# Shaping a minibinder against UPF0235 protein CH333_01130

Target, UPF0235 protein CH333_01130 from Bacteria candidate phyla: MRITVRVIPRARKRDIKKQPDGSYKIKVLSPPIDGRANSEVIDVIAKEYGVKRSKVKIISGEKRREKVVEIQVR

Starting minibinder, 92 residues: HNNLSRKELERERAKVEIEIYDLLHEFDDLFPYDYETEDRLVNKAFDLTAEAHAIIKKGLPSELLIDVIERMEAHVEDVKRVIAEKKKEAAQ

In silico complex, binder last:
């Protein structure tokens, strides 16, 4: 399955909320530097869907605030 | 910013970045469903911070970093202004 996420970095606490348009707003602790924020996004989504990190992959927007994430759920 | 060393400029850039995102989280806490305003403010902050990061990573001249910091400072003031305006609207 694929979801759209929008990231706000440098949060004081992690957060995830489903938006009315079906996308997710995700707050991560790390700065807006590549890699660290993306790793947190994967962690937050994996926990939200109850899946291993290996089931979560950013397929678009790795360097952008808006990302497309693929989740392997069965 | 003209009298700051390169290392002082990089620290100043980090401080301004923190201030921007603190304000953006305040905006989101106060107005969690104003998606159009959120997108405008957060996307600009993300673009500016990405530009500053690229200047630092590539070792580009400090003049470019000063310019980005000044634009980041202007964005701080813009976010403050938008929050104040939205609070005023909500109180009426």
């Amino acid at each position: 399955m694929r979801i759209t996420v929008r990231v706000i970095p440098r949060a004081r606490k992690r957060d995830i909320k489903k938006q009315p348009d079906g996308s997710y707003k995700i707050k991560v602790l790390s700065p807006p530097i590549d890699g660290r924020a993306n790793s947190e996004v994967i962690d937050v989504i994996a926990k939200e869907y109850g899946v291993k990190r290996s089931k979560v992959k950013i397929i678009s927007g790795e360097k952008r605030r808006e990302k497309v994430v693929e989740i392997q759920v069965r | 910013h003209n009298n700051l060393s390169r290392k002082e400029l990089e620290r100043e850039r980090a401080k301004v970045e923190i201030e921007i995102y603190d304000l953006l989280h305040e905006f989101d806490d106060l107005f969690p469903y104003d998606y159009e305003t959120e997108d405008r403010l957060v996307n600009k902050a993300f673009d500016l911070t990405a530009e500053a990061h690229a200047i630092i990573k590539k070792g580009l001249p400090s003049e470019l970093l000063i310019d980005v910091i000044e634009r980041m400072e202007a964005h701080v003031e813009d976010v403050k202004r938008v929050i104040a305006e939205k609070k005023k609207e909500a109180a009426q």

The target site combines strands and loops. It is rich in positive side chains, including Arg10, Lys25, Lys27 and Arg65, with nonpolar surface at Ile8, Pro9, Pro32 and Ile33. The binder meets it with helices 1 and 2 and the loop between them.

All structures and binding outcomes here come from computer prediction, not from experiment. Every substitution is in the binder, and each mutant is built on and compared with the incumbent, the best design so far.

## 1. What does Val76Ala do?

Prediction: The modelled interaction gets stronger, and this mutant becomes the incumbent. Position 76 lies in helix 3 and makes no steady contact with the target as either valine or alanine, so contacts do not explain the gain. Alanine suits helices better than valine, which may help indirectly.

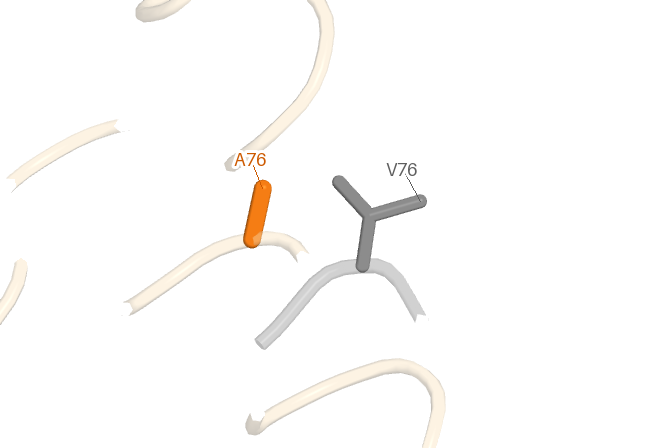
Val76Ala, with no target residue near enough to draw; close-ups show the old side chain in gray, the new one in orange and target residues in blue. Each close-up shows one of several predicted models, with close polar atoms joined by dashes; the text follows the consensus of the predictions, so the two can differ.

## 2. How does His25Asn fare?

Prediction: Binding is greatly reduced. In helix 1, His25 rests against the target's Ile8, Ala11 and Lys27 and hydrogen-bonds to the backbone of Pro9 and Ala11. Asparagine retains only the Ala11 packing and bonds to the Arg10 backbone instead. Binder Asp22 also loses its salt bridge to target Arg12. The ring seems to combine packing and hydrogen bonding in a way the smaller amide cannot.

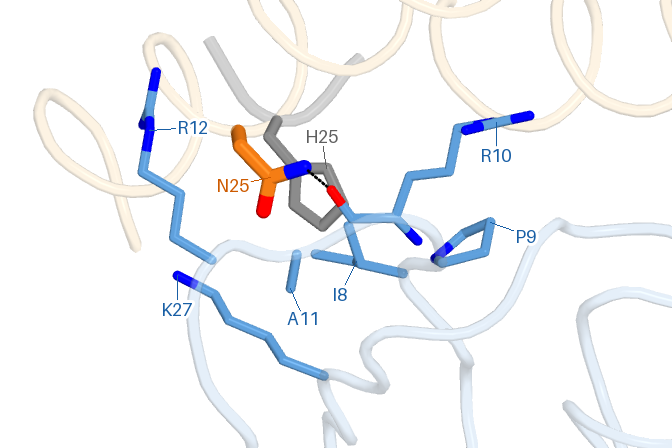
His25Asn with target Ile8, Pro9, Arg10, Ala11, Arg12 and Lys27.

## 3. What follows from Val42Glu?

Prediction: The modelled interaction gets weaker. Val42, in helix 2, lies against the target's Arg65. Glutamate does too, but forms no salt bridge despite its opposite charge. Binder Phe46 shifts away from target Pro9 and Arg65 toward Ile33, and binder His53 loses a hydrogen bond to target Asp34. The acid probably disturbs local packing without repaying the cost.

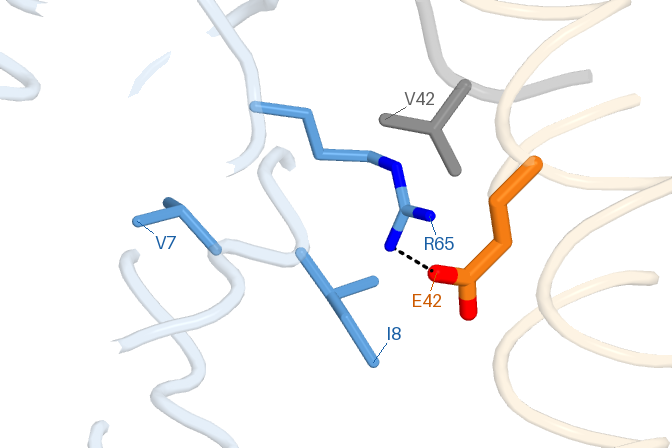
Val42Glu with target Val7, Ile8 and Arg65.

## 4. What is the effect of Asp28Glu?

Prediction: Binding is reduced. Asp28, in helix 1, forms salt bridges with the target's Lys25 and Lys27 while nestling against Ile8 and Lys25. Glutamate preserves the bridges but not the packing. Although new contacts appear elsewhere, binder Asp22 and Asp29 lose their salt bridges to target Arg12 and Lys27. The shorter acid appears to fit this spacing better.

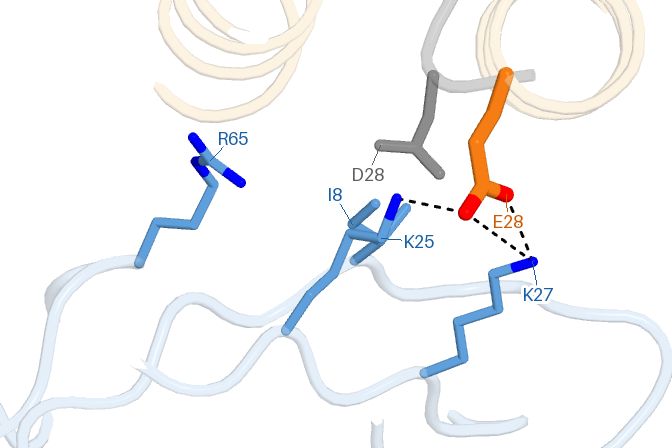
Asp28Glu with target Ile8, Lys25, Lys27 and Arg65.

## 5. Where does Tyr35Phe lead?

Prediction: To a weaker modelled interaction. Tyr35, in helix 2, touches and hydrogen-bonds to the target's Gln19. Phenylalanine touches Gln19 and Pro20 but has no hydroxyl to make that bond. Binder Asp39 also loses its salt bridge to target Arg6. Either loss could contribute.

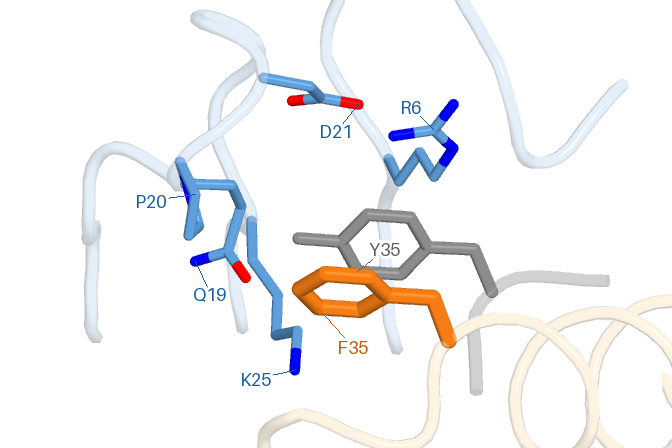
Tyr35Phe with target Arg6, Gln19, Pro20, Asp21 and Lys25.

## 6. What happens with Tyr21Ala?

Prediction: Binding falls sharply, and the binder can no longer be placed with confidence. Tyr21 reaches from helix 1 to the target's Pro9, Arg10 and Pro32. Aromatic rings pack well against proline, and alanine is presumably too small to span these two loops.

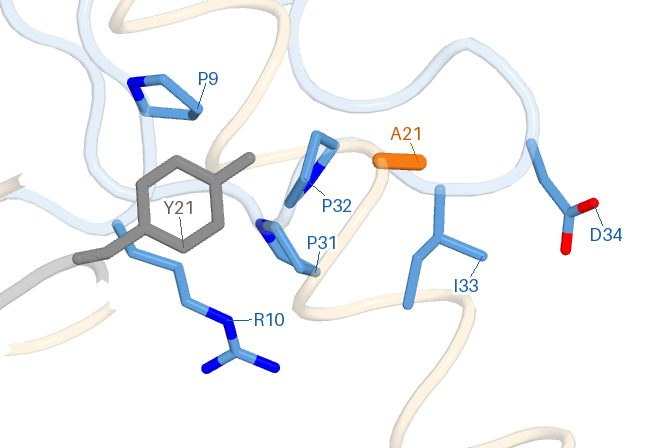
Tyr21Ala, laid onto the incumbent's pose, with target Pro9, Arg10, Pro31, Pro32, Ile33 and Asp34.

## 7. How does Asp39Glu + Val42Ala compare?

Prediction: The modelled interaction gets much weaker, with no reliable binding arrangement. In the incumbent, both helix 2 residues lean on the target's Arg65, and Asp39 forms salt bridges with Arg6 and Arg65. Lengthening the acid while shrinking its neighbour may spoil that fit, but the two effects cannot be separated.

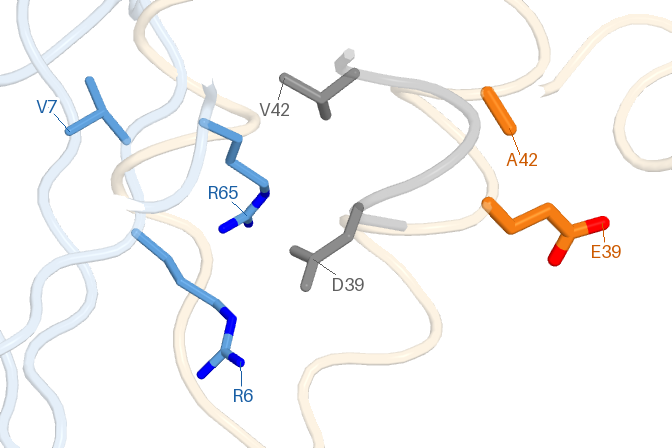
Asp39Glu + Val42Ala, laid onto the incumbent's pose, with target Arg6, Val7 and Arg65.

## 8. What does Leu24Ala + Ala50Phe bring?

Prediction: Binding is improved, making this the new incumbent. Neither original residue has a steady target contact. Now Phe50, in helix 2, covers the target's Pro32, Ile33 and Lys63, while Ala24, in helix 1, just grazes Ile8. Binder Asn43 gains contact with target Arg65, though binder Tyr35 loses its hydrogen bond to Gln19. Burying nonpolar surface under the new ring is a plausible benefit, but neither substitution is tested alone.

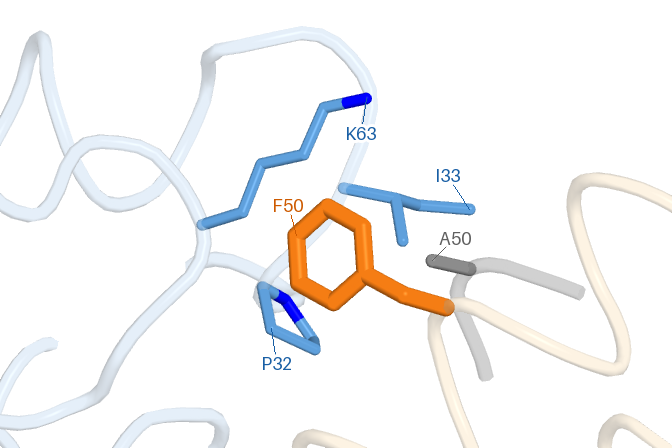
Ala50Phe with target Pro32, Ile33 and Lys63.

## 9. What comes of Ala24Pro + Phe50Val?

Prediction: Binding drops steeply. Valine loses the ring's contacts with the target's Pro32, Ile33 and Lys63, and proline loses the light touch on Ile8. Binder Ile18, Tyr21 and Asp28, all in helix 1, also give up some packing. Proline may distort that helix and valine may be too short, so either or both could be responsible.

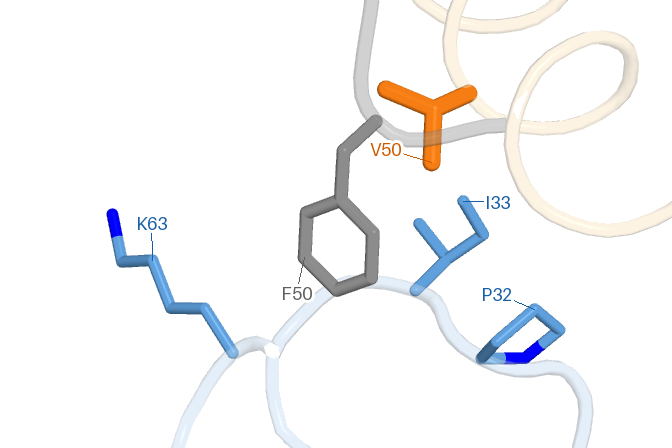
Phe50Val with target Pro32, Ile33 and Lys63.

## 10. How does Ala24Lys + Asp39Arg perform?

Prediction: The modelled interaction is far weaker, and the binder's placement becomes uncertain. Lysine puts a long, charged chain where alanine skims the target's Ile8. Arginine replaces an acid paired with the target's Arg65. Repulsion from this positive site is a likely cause, as is crowding, though neither substitution can be singled out.

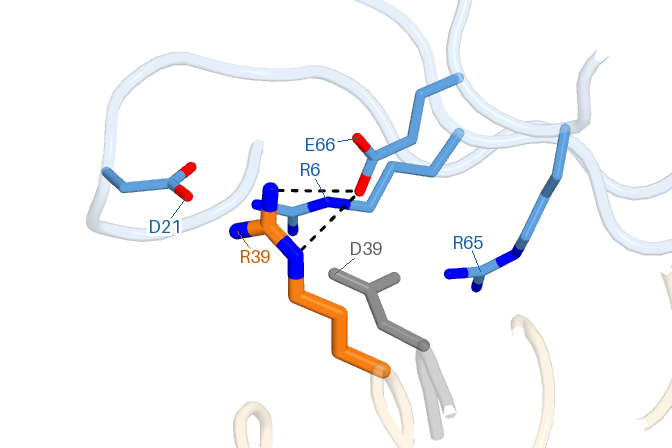
Asp39Arg with target Arg6, Asp21, Arg65 and Glu66.

## 11. What is the result of Asp29Asn?

Prediction: Binding is essentially unchanged, and the incumbent stays. At this helix 1 position, a salt bridge to the target's Lys27 becomes a hydrogen bond to the same residue. A neutral polar partner seems sufficient, perhaps because binder Asp28 already supplies a negative charge nearby.

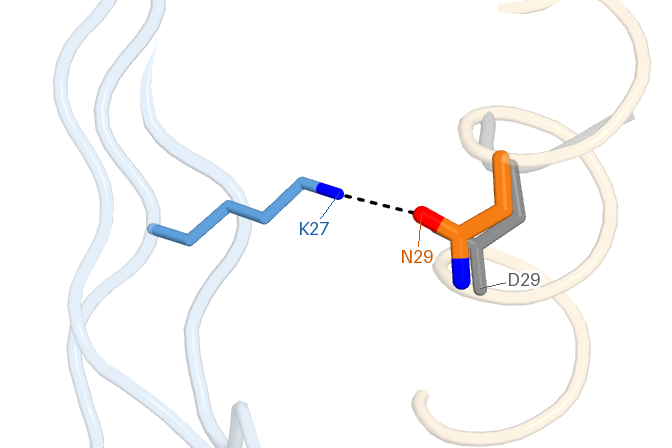
Asp29Asn with target Lys27.

## 12. What does Tyr21Trp do?

Prediction: The modelled interaction gets weaker. Tryptophan keeps tyrosine's contacts with the target's Pro9, Arg10 and Pro32 and adds Ile8. However, binder Ile18, Asp28 and Tyr35 lose their packing against target Arg10, Lys27 and Pro20, respectively. Taken with the alanine mutant, this suggests that the space suits a tyrosine-sized ring, with extra bulk unsettling its neighbours.

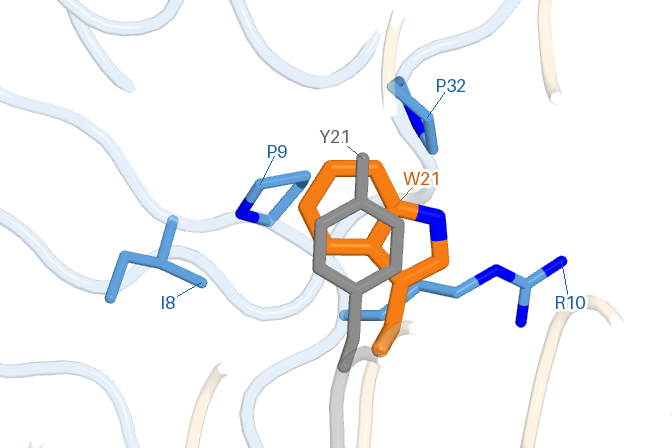
Tyr21Trp with target Ile8, Pro9, Arg10 and Pro32.

## 13. How does Phe46Met fare?

Prediction: Binding is improved, and this mutant takes over as incumbent. From helix 2, methionine meets the same target residues as phenylalanine: Pro9, Pro32, Arg64 and Arg65. Binder Tyr35 regains its hydrogen bond to target Gln19, while binder Asp39 packs against target Arg65 and binder Asn43 bonds to that arginine's backbone. Some packing elsewhere is lost. The flexible side chain may let helix 2 settle more snugly.

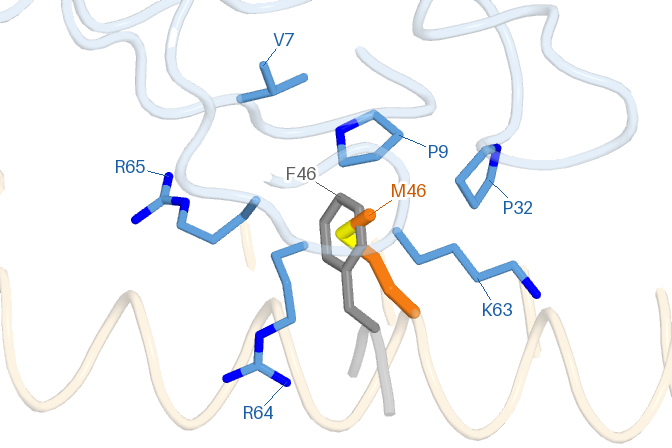
Phe46Met with target Val7, Pro9, Pro32, Lys63, Arg64 and Arg65.

## 14. What follows from Tyr33His?

Prediction: The modelled interaction holds about level, so the substitution is not kept. Tyr33, in the binder's loop, rests on the target's Pro20, whereas histidine makes no lasting contact. That packing apparently contributes little.

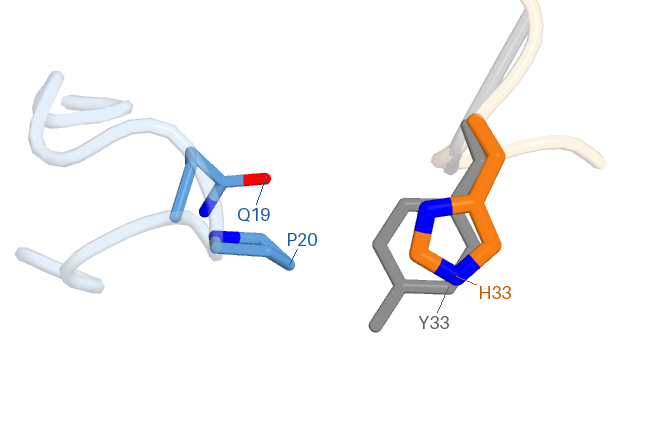
Tyr33His with target Gln19 and Pro20.

## 15. What happens with Ile18Ala + Tyr33Phe?

Prediction: Binding is about the same, leaving the incumbent in place. Position 18, in helix 1, only brushes the target's Arg10 with either side chain. Phe33 trades packing on target Pro20 for faint contact with Gln19. Binder Glu17 stops packing on Arg10, while binder Arg13 no longer sits near that like charge. These changes may be minor or may offset each other.

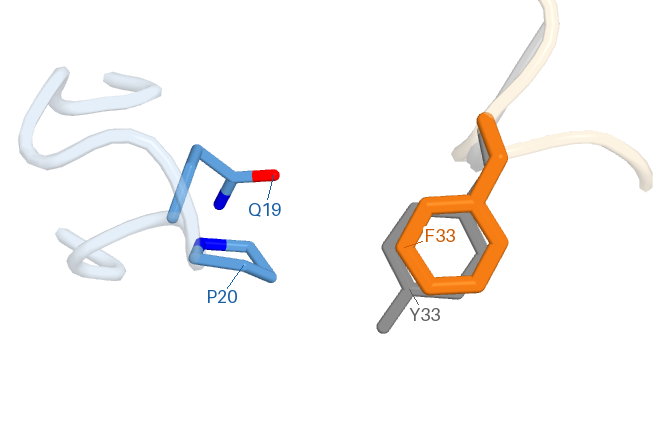
Tyr33Phe with target Gln19 and Pro20.

## 16. What is the effect of Asp39Asn?

Prediction: Binding is largely unchanged, and the incumbent remains. Asp39 forms salt bridges with the target's Arg6 and Arg65 but also lies near the negative Glu66. Asparagine touches and hydrogen-bonds to both Arg65 and Glu66. Giving up attraction while relieving repulsion may roughly balance out.

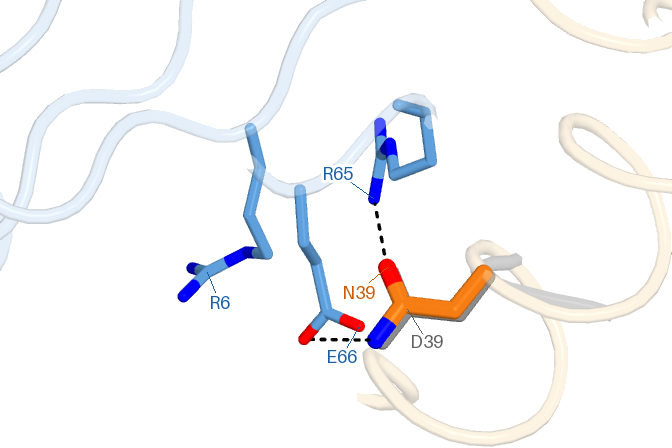
Asp39Asn with target Arg6, Arg65 and Glu66.

## The resulting design

The best design is mutant 13, carrying Leu24Ala + Phe46Met + Ala50Phe + Val76Ala. Its predicted binding is greatly improved over the start, and its interface is modelled with confidence.

Final sequence: HNNLSRKELERERAKVEIEIYDLAHEFDDLFPYDYETEDRLVNKAMDLTFEAHAIIKKGLPSELLIDVIERMEAHAEDVKRVIAEKKKEAAQ

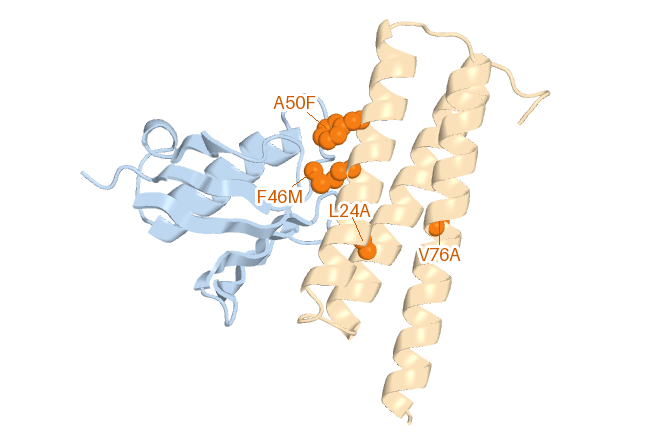
The whole final complex, with the target in pale blue, the binder in pale orange and side chains that differ from the start as orange spheres.

## What does this target want from a binder?

On helix 1, the predictions favor Tyr21 spanning the target's Pro9 and Pro32 loops, His25 packing while bonding to the target backbone, and the short acid Asp28 paired with target Lys25 and Lys27.

On helix 2, they favor Tyr35 with its hydroxyl toward target Gln19, nonpolar Val42 against target Arg65, and flexible Met46 between the target's prolines and Arg64 and Arg65. Phe50 over target Pro32 and Ile33 is favored together with a small Ala24. Away from the interface, alanine is preferred to valine at 76.

Binder positions 29 and 39 accept either aspartate or asparagine, and positions 18 and 33 tolerate the changes tried. The predictions argue against shrinking or enlarging Tyr21, swapping His25 for a small amide, lengthening Asp28, removing the Tyr35 hydroxyl or putting an acid at 42. On the evidence of paired substitutions only, they also disfavor Glu39 with Ala42, Pro24 with Val50, and added positive charges at 24 and 39.